A tryptophan, lying just ahead of a pair of cysteines, is the landmark of this site on a thioredoxin family protein from Fulvivirga. The binder is a nanobody, numbered sequentially along its chain rather than by an antibody scheme.

Target sequence: MEKKIVSDEEFEKVINAHDKVMVKFSADWCGVCKRFAPIYNRLAAEEKYGHINFVEVSAEQAPKTRLKAGVYSLPFFATFEKGALKDKVTSDNKEKVIALLEEL

Starting nanobody: QVQLAETGGGLVQPGGARTLSCAASESIRSKAAAGWYRQAPGKPRELVAEISTDGEKPYGDSLKGRFTISRDNAANTVNLQMNNLAPEDTALYYCNAWPKEDDGGGFYWGQGTQVTVSS

Folding the sequences together gives this model.
């Protein structure tokens, strides 16, 4: 599964093209986000989550997407199901992110 | 923590102009992205304009030209000039800023300032 940075212009197409989408919001200046990146990449590669489309959004470059998901801190994770926001969390804790995936 | 205070709201006649100002409790010029958003009753909050750290100024749909965002580093404010106001511009206008923090920081919102355009 290819993880991709998605822009404001692309985001609606992505969430409408896939039944289940996991989104990580991050920024280049966010040290915690960078430290979590390998964990996110490993989760995205797991076969058990092969039905979920994993994407990343640059929070600074995507104000409309940021607003749609209700981002208030980084790193921020949101799940979309059939084009609609399902759940979200701000956390650097792997278990909380897995909980979102297990409910999707 | 960063506190944001919006000023400049009020009652405006159609066709009128107004400048909203957002002051921060800490300097926002150093590296922060900052912007203006609005929410009309019964509607979701929407982007009005933002200044990103690379200098880009995305505007909400159909707002560029009437609305202009700018930053005043001396005053430590982010300002929104609104021209040719119409009743559909009636909303609570919020300032948003996110000073860069190593631990991920926070996205800060002001309390909002009401702009009412009455016919």
């Amino acid at each position: 599964m290819e993880k991709k940075i998605v822009s404001d212009e692309e985001f609606e197409k992505v969430i409408n093209a896939h039944d289940k989408v996991m989104v990580k919001f991050s920024a280049d200046w966010c040290g915690v986000c960078k430290r979590f990146a390998p964990i996110y990449n490993r989760l995205a590669a797991e076969e058990k989550y092969g039905h979920i489309n994993f994407v990343e959004v640059s929070a600074e470059q995507a104000p409309k997407t940021r607003l749609k998901a209700g981002v208030y801190s980084l790193p921020f994770f949101a799940t979309f199901e059939k084009g609609a926001l399902k759940d979200k969390v701000t956390s650097d804790n792997k278990e909380k992110v897995i909980a979102l995936l297990e409910e999707l | 923590q960063v506190q944001l205070a919006e000023t400049g709201g009020g009652l405006v006649q159609p066709g009128g102009a107004r400048t909203l100002s957002c002051a921060a409790s800490e300097s926002i010029r150093s590296k922060a992205a900052a912007g203006w958003y609005r929410q009309a009753p019964g509607k979701p909050r929407e982007l009005v304009a933002e200044i990103s750290t690379d200098g880009e100024k995305p505007y909400g749909d159909s707002l560029k030209g009437r609305f202009t965002i700018s930053r005043d580093n001396a005053a430590n404010t982010v300002n929104l000039q609104m021209n040719n106001l119409a009743p559909e511009d009636t909303a609570l206008y919020y300032c948003n800023a996110w000073p860069k923090e190593d631990d991920g920081g926070g996205f800060y919102w002001g309390q909002g300032t009401q702009v009412t355009v009455s016919s």

Every structure and outcome here is computed, with nothing measured in a laboratory.

In the starting model, the target's tryptophan, W29, meets W98 and K100 of the nanobody's CDR3 loop. Further along that loop, F107 lies against target R66 and the stretch from V71 to L74. Target R66 also forms a salt bridge with binder E50 and a hydrogen bond with binder Y37, while the nanobody's framework covers target P63, K64 and L67. Each trial edits the best design so far, called the template, and is compared with it.

## Trial 1: P58 and D102

Think of P58->V with D102->G as neutral for predicted binding. In CDR2, valine packs against target P63, which proline only grazes. In CDR3, the glycine variant loses a backbone hydrogen bond to target G31, and packing on target E60 and L67 also lapses elsewhere. Neither edit is kept.

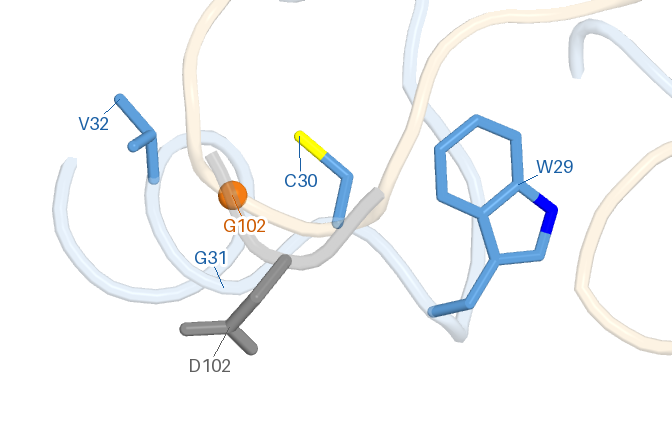
D102->G beside target W29, C30, G31 and V32, with the old side chain gray, the new residue orange and the target blue. Here and below, any dashes link polar atoms that lie close in one sampled model; the discussion ignores those that don't recur across predictions.

## Trial 2: P58

Calculations indicate that P58->G disfavors complex formation, so the template stands. The variant cannot be placed reliably on the target. Since proline makes little contact with target P63 and valine is tolerated, the likely cost is the flexibility that glycine adds to CDR2.

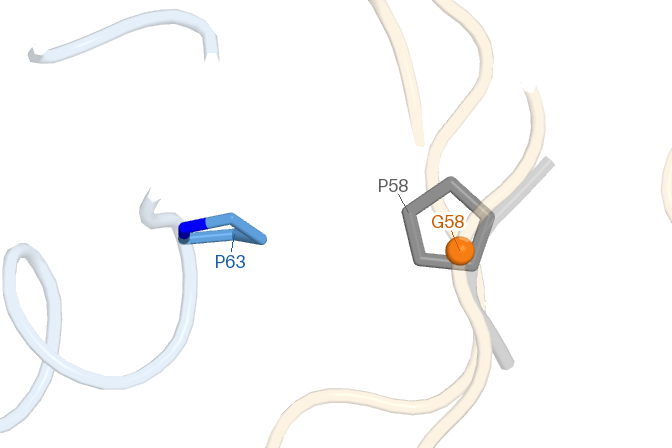
P58->G beside target P63.

## Trial 3: S52, K100 and G104

According to the prediction, S52->Q, K100->Q and G104->F make the binder no better or worse at holding the target. The longer Q52 in CDR2 hydrogen-bonds to the backbone of target Q61, but Q100 gives up packing on target W29, and F104 finds no stable partner. Gains and losses may cancel, and the template is unchanged.

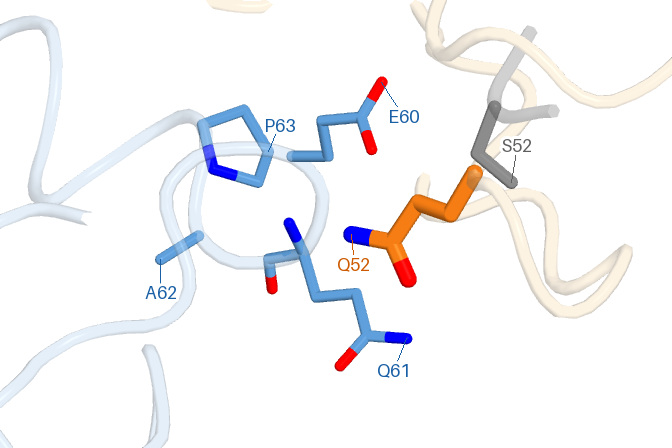
S52->Q near target E60, Q61 and P63.

## Trial 4: E50, W98 and G105

Think of E50->D, W98->K and G105->Y together as a downgrade to predicted binding. The model offers no dependable arrangement of the complex. Aspartate may be too short to keep the salt bridge to target R66, and lysine brings positive charge where tryptophan packs against that arginine. No single edit can be blamed, and all are dropped.

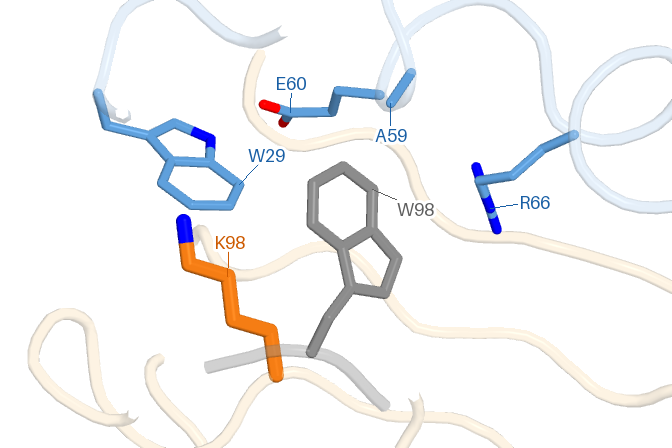
W98->K laid onto the template's pose, with target W29, A59, E60 and R66.

## Trial 5: D102

Calculations indicate that D102->G alone is neutral toward complex formation. The backbone hydrogen bond to target G31 disappears, while binder G104 gains one to target L74. The loop seems able to trade one anchor for another, and the template keeps D102.

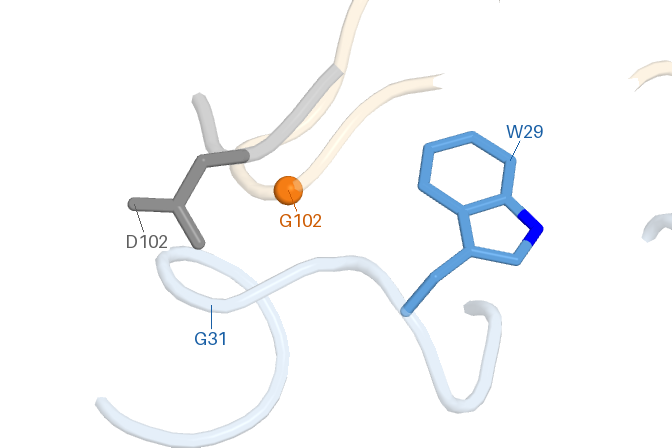
D102->G beside target W29 and G31.

## Trial 6: W98 and D102

According to the prediction, W98->Q with D102->E makes the binder worse at holding the target, and its position becomes uncertain. Because position 102 tolerates even glycine, suspicion falls on the polar glutamine, a poor substitute for a ring packed against target W29 and A59. The template stands.

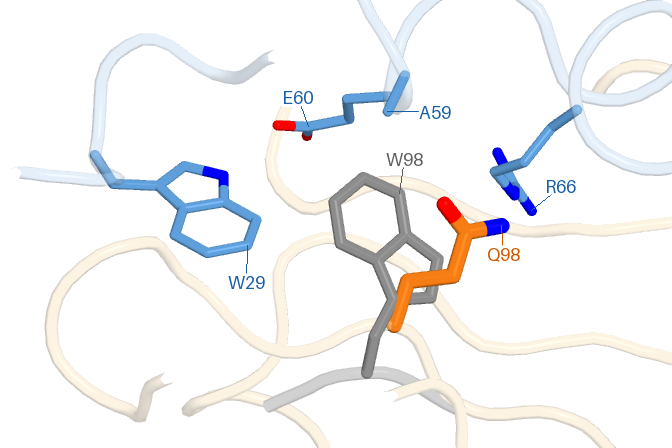
W98->Q superimposed on the template's pose, among target W29, A59, E60 and R66.

## Trial 7: P58 and F107

Think of P58->K with F107->L as an upgrade to predicted binding. Lysine reaches further than proline, lying along target Q61 and P63 and hydrogen-bonding to the Q61 backbone. Leucine covers less of the target than phenylalanine but retains the packing and backbone hydrogen bond with Y72. Meanwhile, binder W98 leaves target E60 and gains V71 and S73. This trial cannot divide the credit, and both edits enter the template.

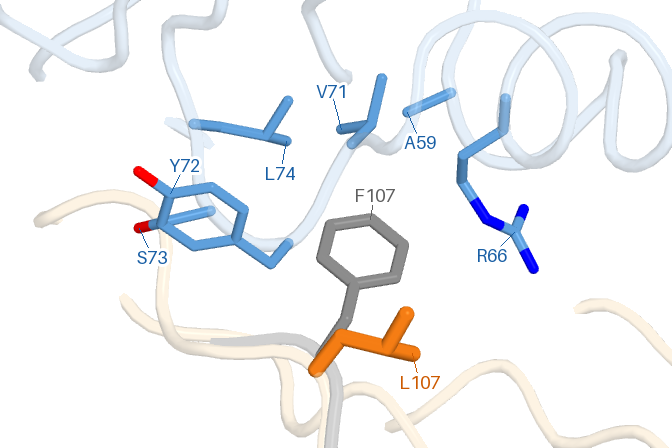
F107->L beside target R66 and V71 through L74.

## Trial 8: A32, T53 and D102

Calculations indicate that A32->V, T53->E and D102->R strongly disfavor complex formation, leaving no trustworthy pose. In the template, T53 hydrogen-bonds to target E60, and D102 now forms a salt bridge with target R35. Both replacements would put like charges together, so repulsion is plausible. Binder A32 has no stable contact to lose. None of the edits is kept.

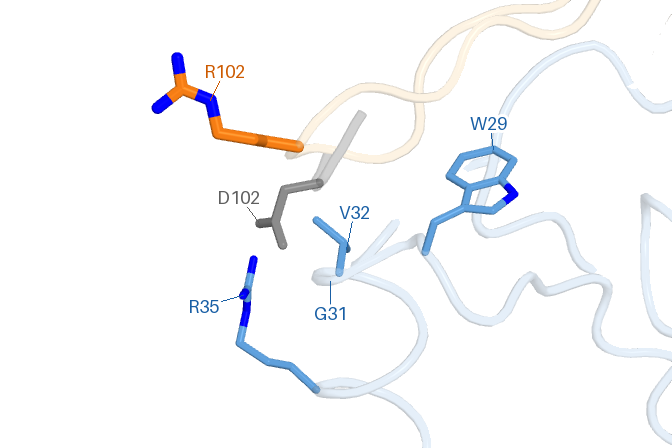
D102->R near target W29, G31, V32 and R35.

## Trial 9: K58, W98 and G106

According to the prediction, K58->T, W98->E and G106->L make the binder far worse at holding the target, and the template stands. The new contacts cannot be read reliably. Glutamate would place a charge against the largely nonpolar target residues W29, A59, V71 and L74, and threonine probably lacks lysine's reach toward target Q61.

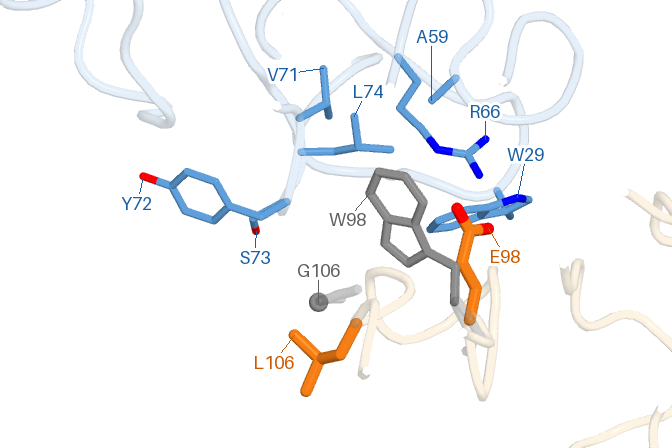
W98->E and G106->L laid onto the template's pose, with target W29, A59, R66 and V71 through L74.

## Trial 10: D103

Think of D103->E as a downgrade to predicted binding. Where aspartate only brushes the target, glutamate gains a salt bridge to R35 and a hydrogen bond to the V32 backbone. However, binder D102 loses hydrogen bonds to target G31 and V32, and W98 leaves target A59. The new contacts may come at the expense of the loop's overall fit, and D103 stays.

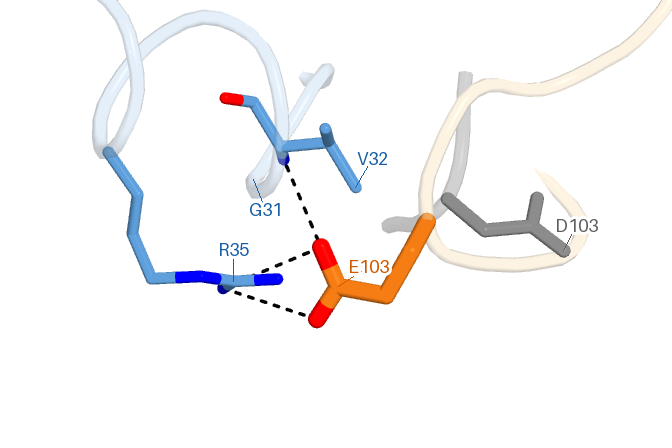
D103->E beside target G31, V32 and R35.

## Trial 11: A32, P99 and G106

Calculations indicate that A32->V, P99->A and G106->A favor complex formation, and all three join the template. In CDR1, valine reaches target W29, giving the ring a nonpolar partner that alanine does not provide. Neither new alanine makes much contact, but D103 takes over from D102 in hydrogen-bonding to the backbones of target G31 and V32. Replacing proline and glycine may reshape CDR3, although no edit is tested alone.

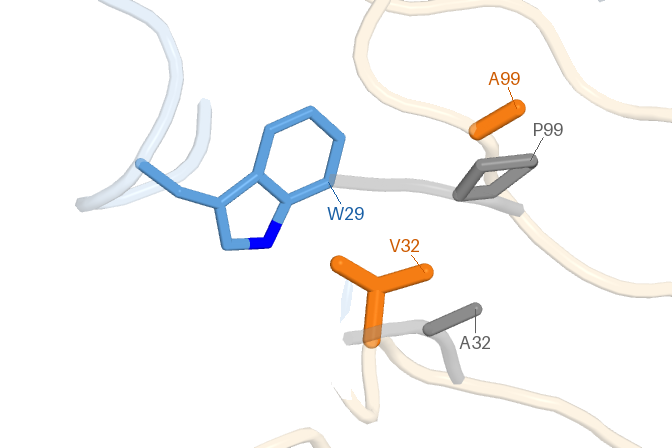
A32->V and P99->A around target W29.

## Trial 12: G105 and L107

According to the prediction, G105->L with L107->V makes the binder far worse at holding the target. L105 packs against target W29 and L74, exchanging glycine's backbone bond to L74 for one to S73, while binder W98 loses W29. V107 still touches target Y72 but loses the backbone hydrogen bond. Added bulk or branching may unseat the loop, and both edits are discarded.

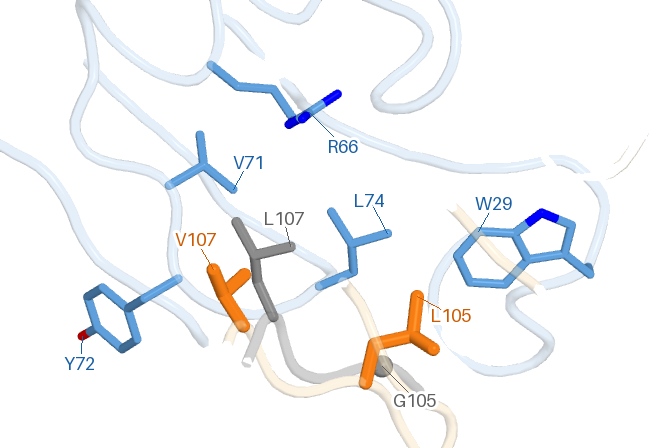
G105->L and L107->V with target W29, R66, V71, Y72 and L74.

## Trial 13: W98

Think of W98->L as an upgrade to predicted binding. Leucine keeps target W29 and A59, adds E60, and releases R66, V71, S73 and L74. Binder N96 now hydrogen-bonds to target R66, and L107 settles against target R66 and V71. The smaller hydrophobic residue apparently leaves its neighbors room to fit, and L98 enters the template.

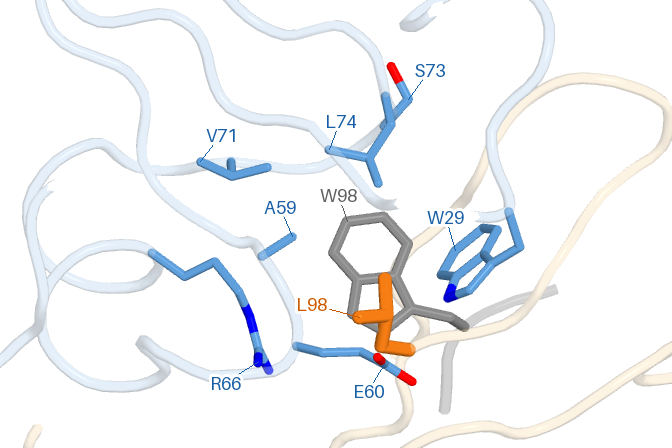
W98->L among target W29, A59, E60, R66 and V71.

## Trial 14: L98

Calculations indicate that L98->V disfavors complex formation. Valine touches target W29 and R66 but loses A59 and E60. Nonpolar character alone seems insufficient, since this shorter side chain misses part of the surface that leucine covers. The template keeps L98.

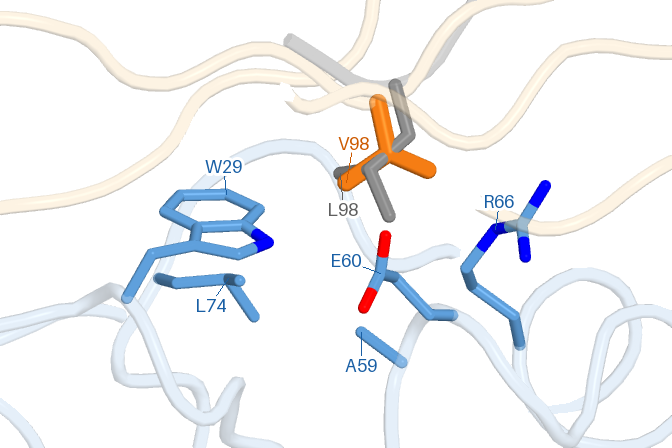
L98->V among target W29, A59, E60 and R66.

## Trial 15: E101

According to the prediction, E101->V leaves the binder's hold on the target about the same. Neither residue makes a lasting contact from this CDR3 position, which probably explains why removing a charge matters so little. The edit is not kept.

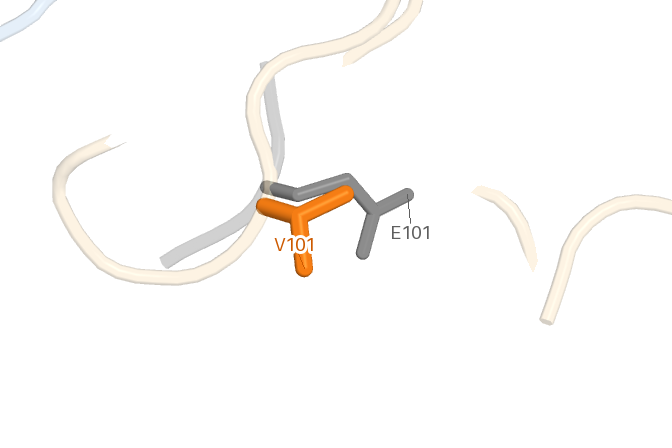
E101->V, with no target residue near enough to draw.

## Trial 16: L98, D103 and L107

Think of L98->I, D103->N and L107->D as a large downgrade to predicted binding. Isoleucine trades target W29, A59 and E60 for R66 and L74. N103 loses the salt bridge to target R35 and the backbone bonds to G31 and V32. D107 gains a salt bridge to target R66 but stops packing against V71. That ion pair apparently cannot repay the combined losses, and the template stands.

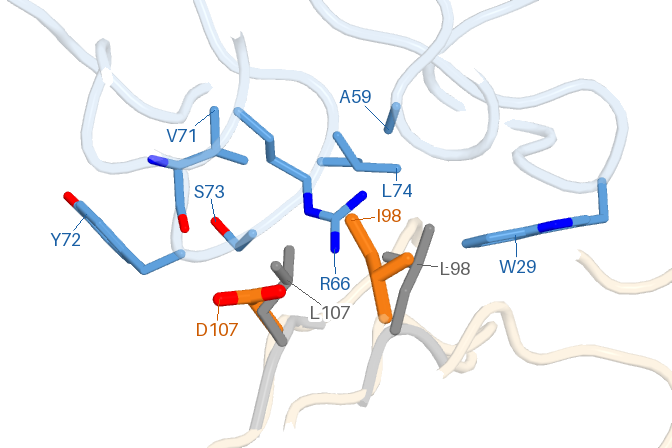
L98->I and L107->D with target W29, A59, R66 and V71 through L74.

## Trial 17: K31

Calculations indicate that K31->L favors complex formation, and it enters the template. Neither lysine nor leucine at this CDR1 position touches the target consistently, so the contacts do not explain the gain.

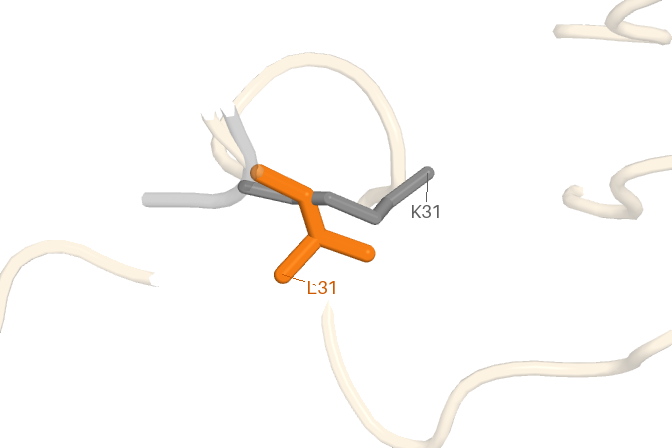
K31->L, with no target residue close enough to show.

## Trial 18: K58

According to the prediction, K58->P makes the binder no better or worse at holding the target. Restoring proline removes the contacts with target Q61 and P63 at no evident cost. This hints that F107->L drives the gain in trial 7, although the surrounding design has since changed. The template keeps K58.

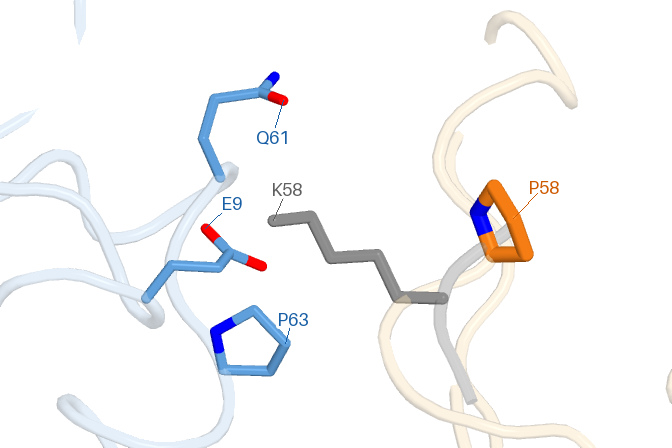
K58->P near target E9, Q61 and P63.

## What the target wants

The best design is the template from trial 17, carrying K31->L, A32->V, P58->K, W98->L, P99->A, G106->A and F107->L. Its predicted binding is far better than that of the starting nanobody, and its interface is modelled with confidence.

Final nanobody: QVQLAETGGGLVQPGGARTLSCAASESIRSLVAAGWYRQAPGKPRELVAEISTDGEKKYGDSLKGRFTISRDNAANTVNLQMNNLAPEDTALYYCNALAKEDDGGALYWGQGTQVTVSS

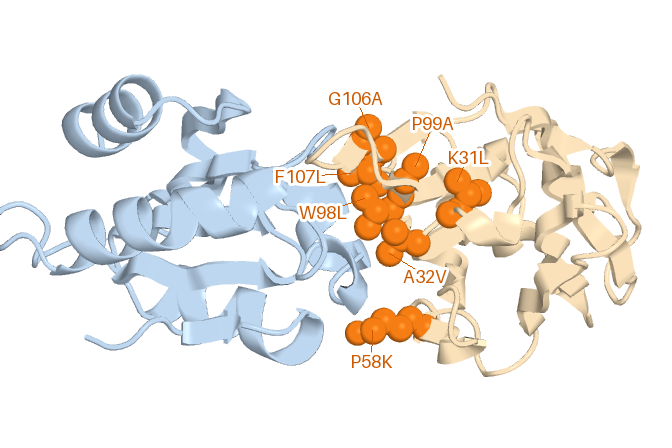
The final complex, with the target pale blue, the binder pale orange and the changed side chains as orange spheres.

The predictions favor nonpolar side chains of moderate size at the center of the interface. Leucine at binder position 98 fits target W29, A59 and E60 and outperforms both tryptophan and valine. Leucine at 107 covers target R66, V71 and Y72, and valine at 32 adds packing on W29, though each arrives alongside other edits. Leucine is also favored at 31, for no visible reason.

Around this center, the favored design matches the target's polar groups. Binder Y37, E50 and N96 engage target R66, D103 pairs with target R35, and D61 with target K64. The backbone at 103, 105 and 107 hydrogen-bonds to the target's backbone, while framework residues cover target P63 and L67. Position 58 accepts proline or lysine, 101 accepts valine, and 102 accepts glycine.

The predictions argue directly against glycine at 58, valine at 98 and glutamate at 103. Less certainly, because the edits come in groups, they discourage polar or charged residues at 98, bulk at 105, valine or aspartate at 107, and like charges facing target E60 or R35.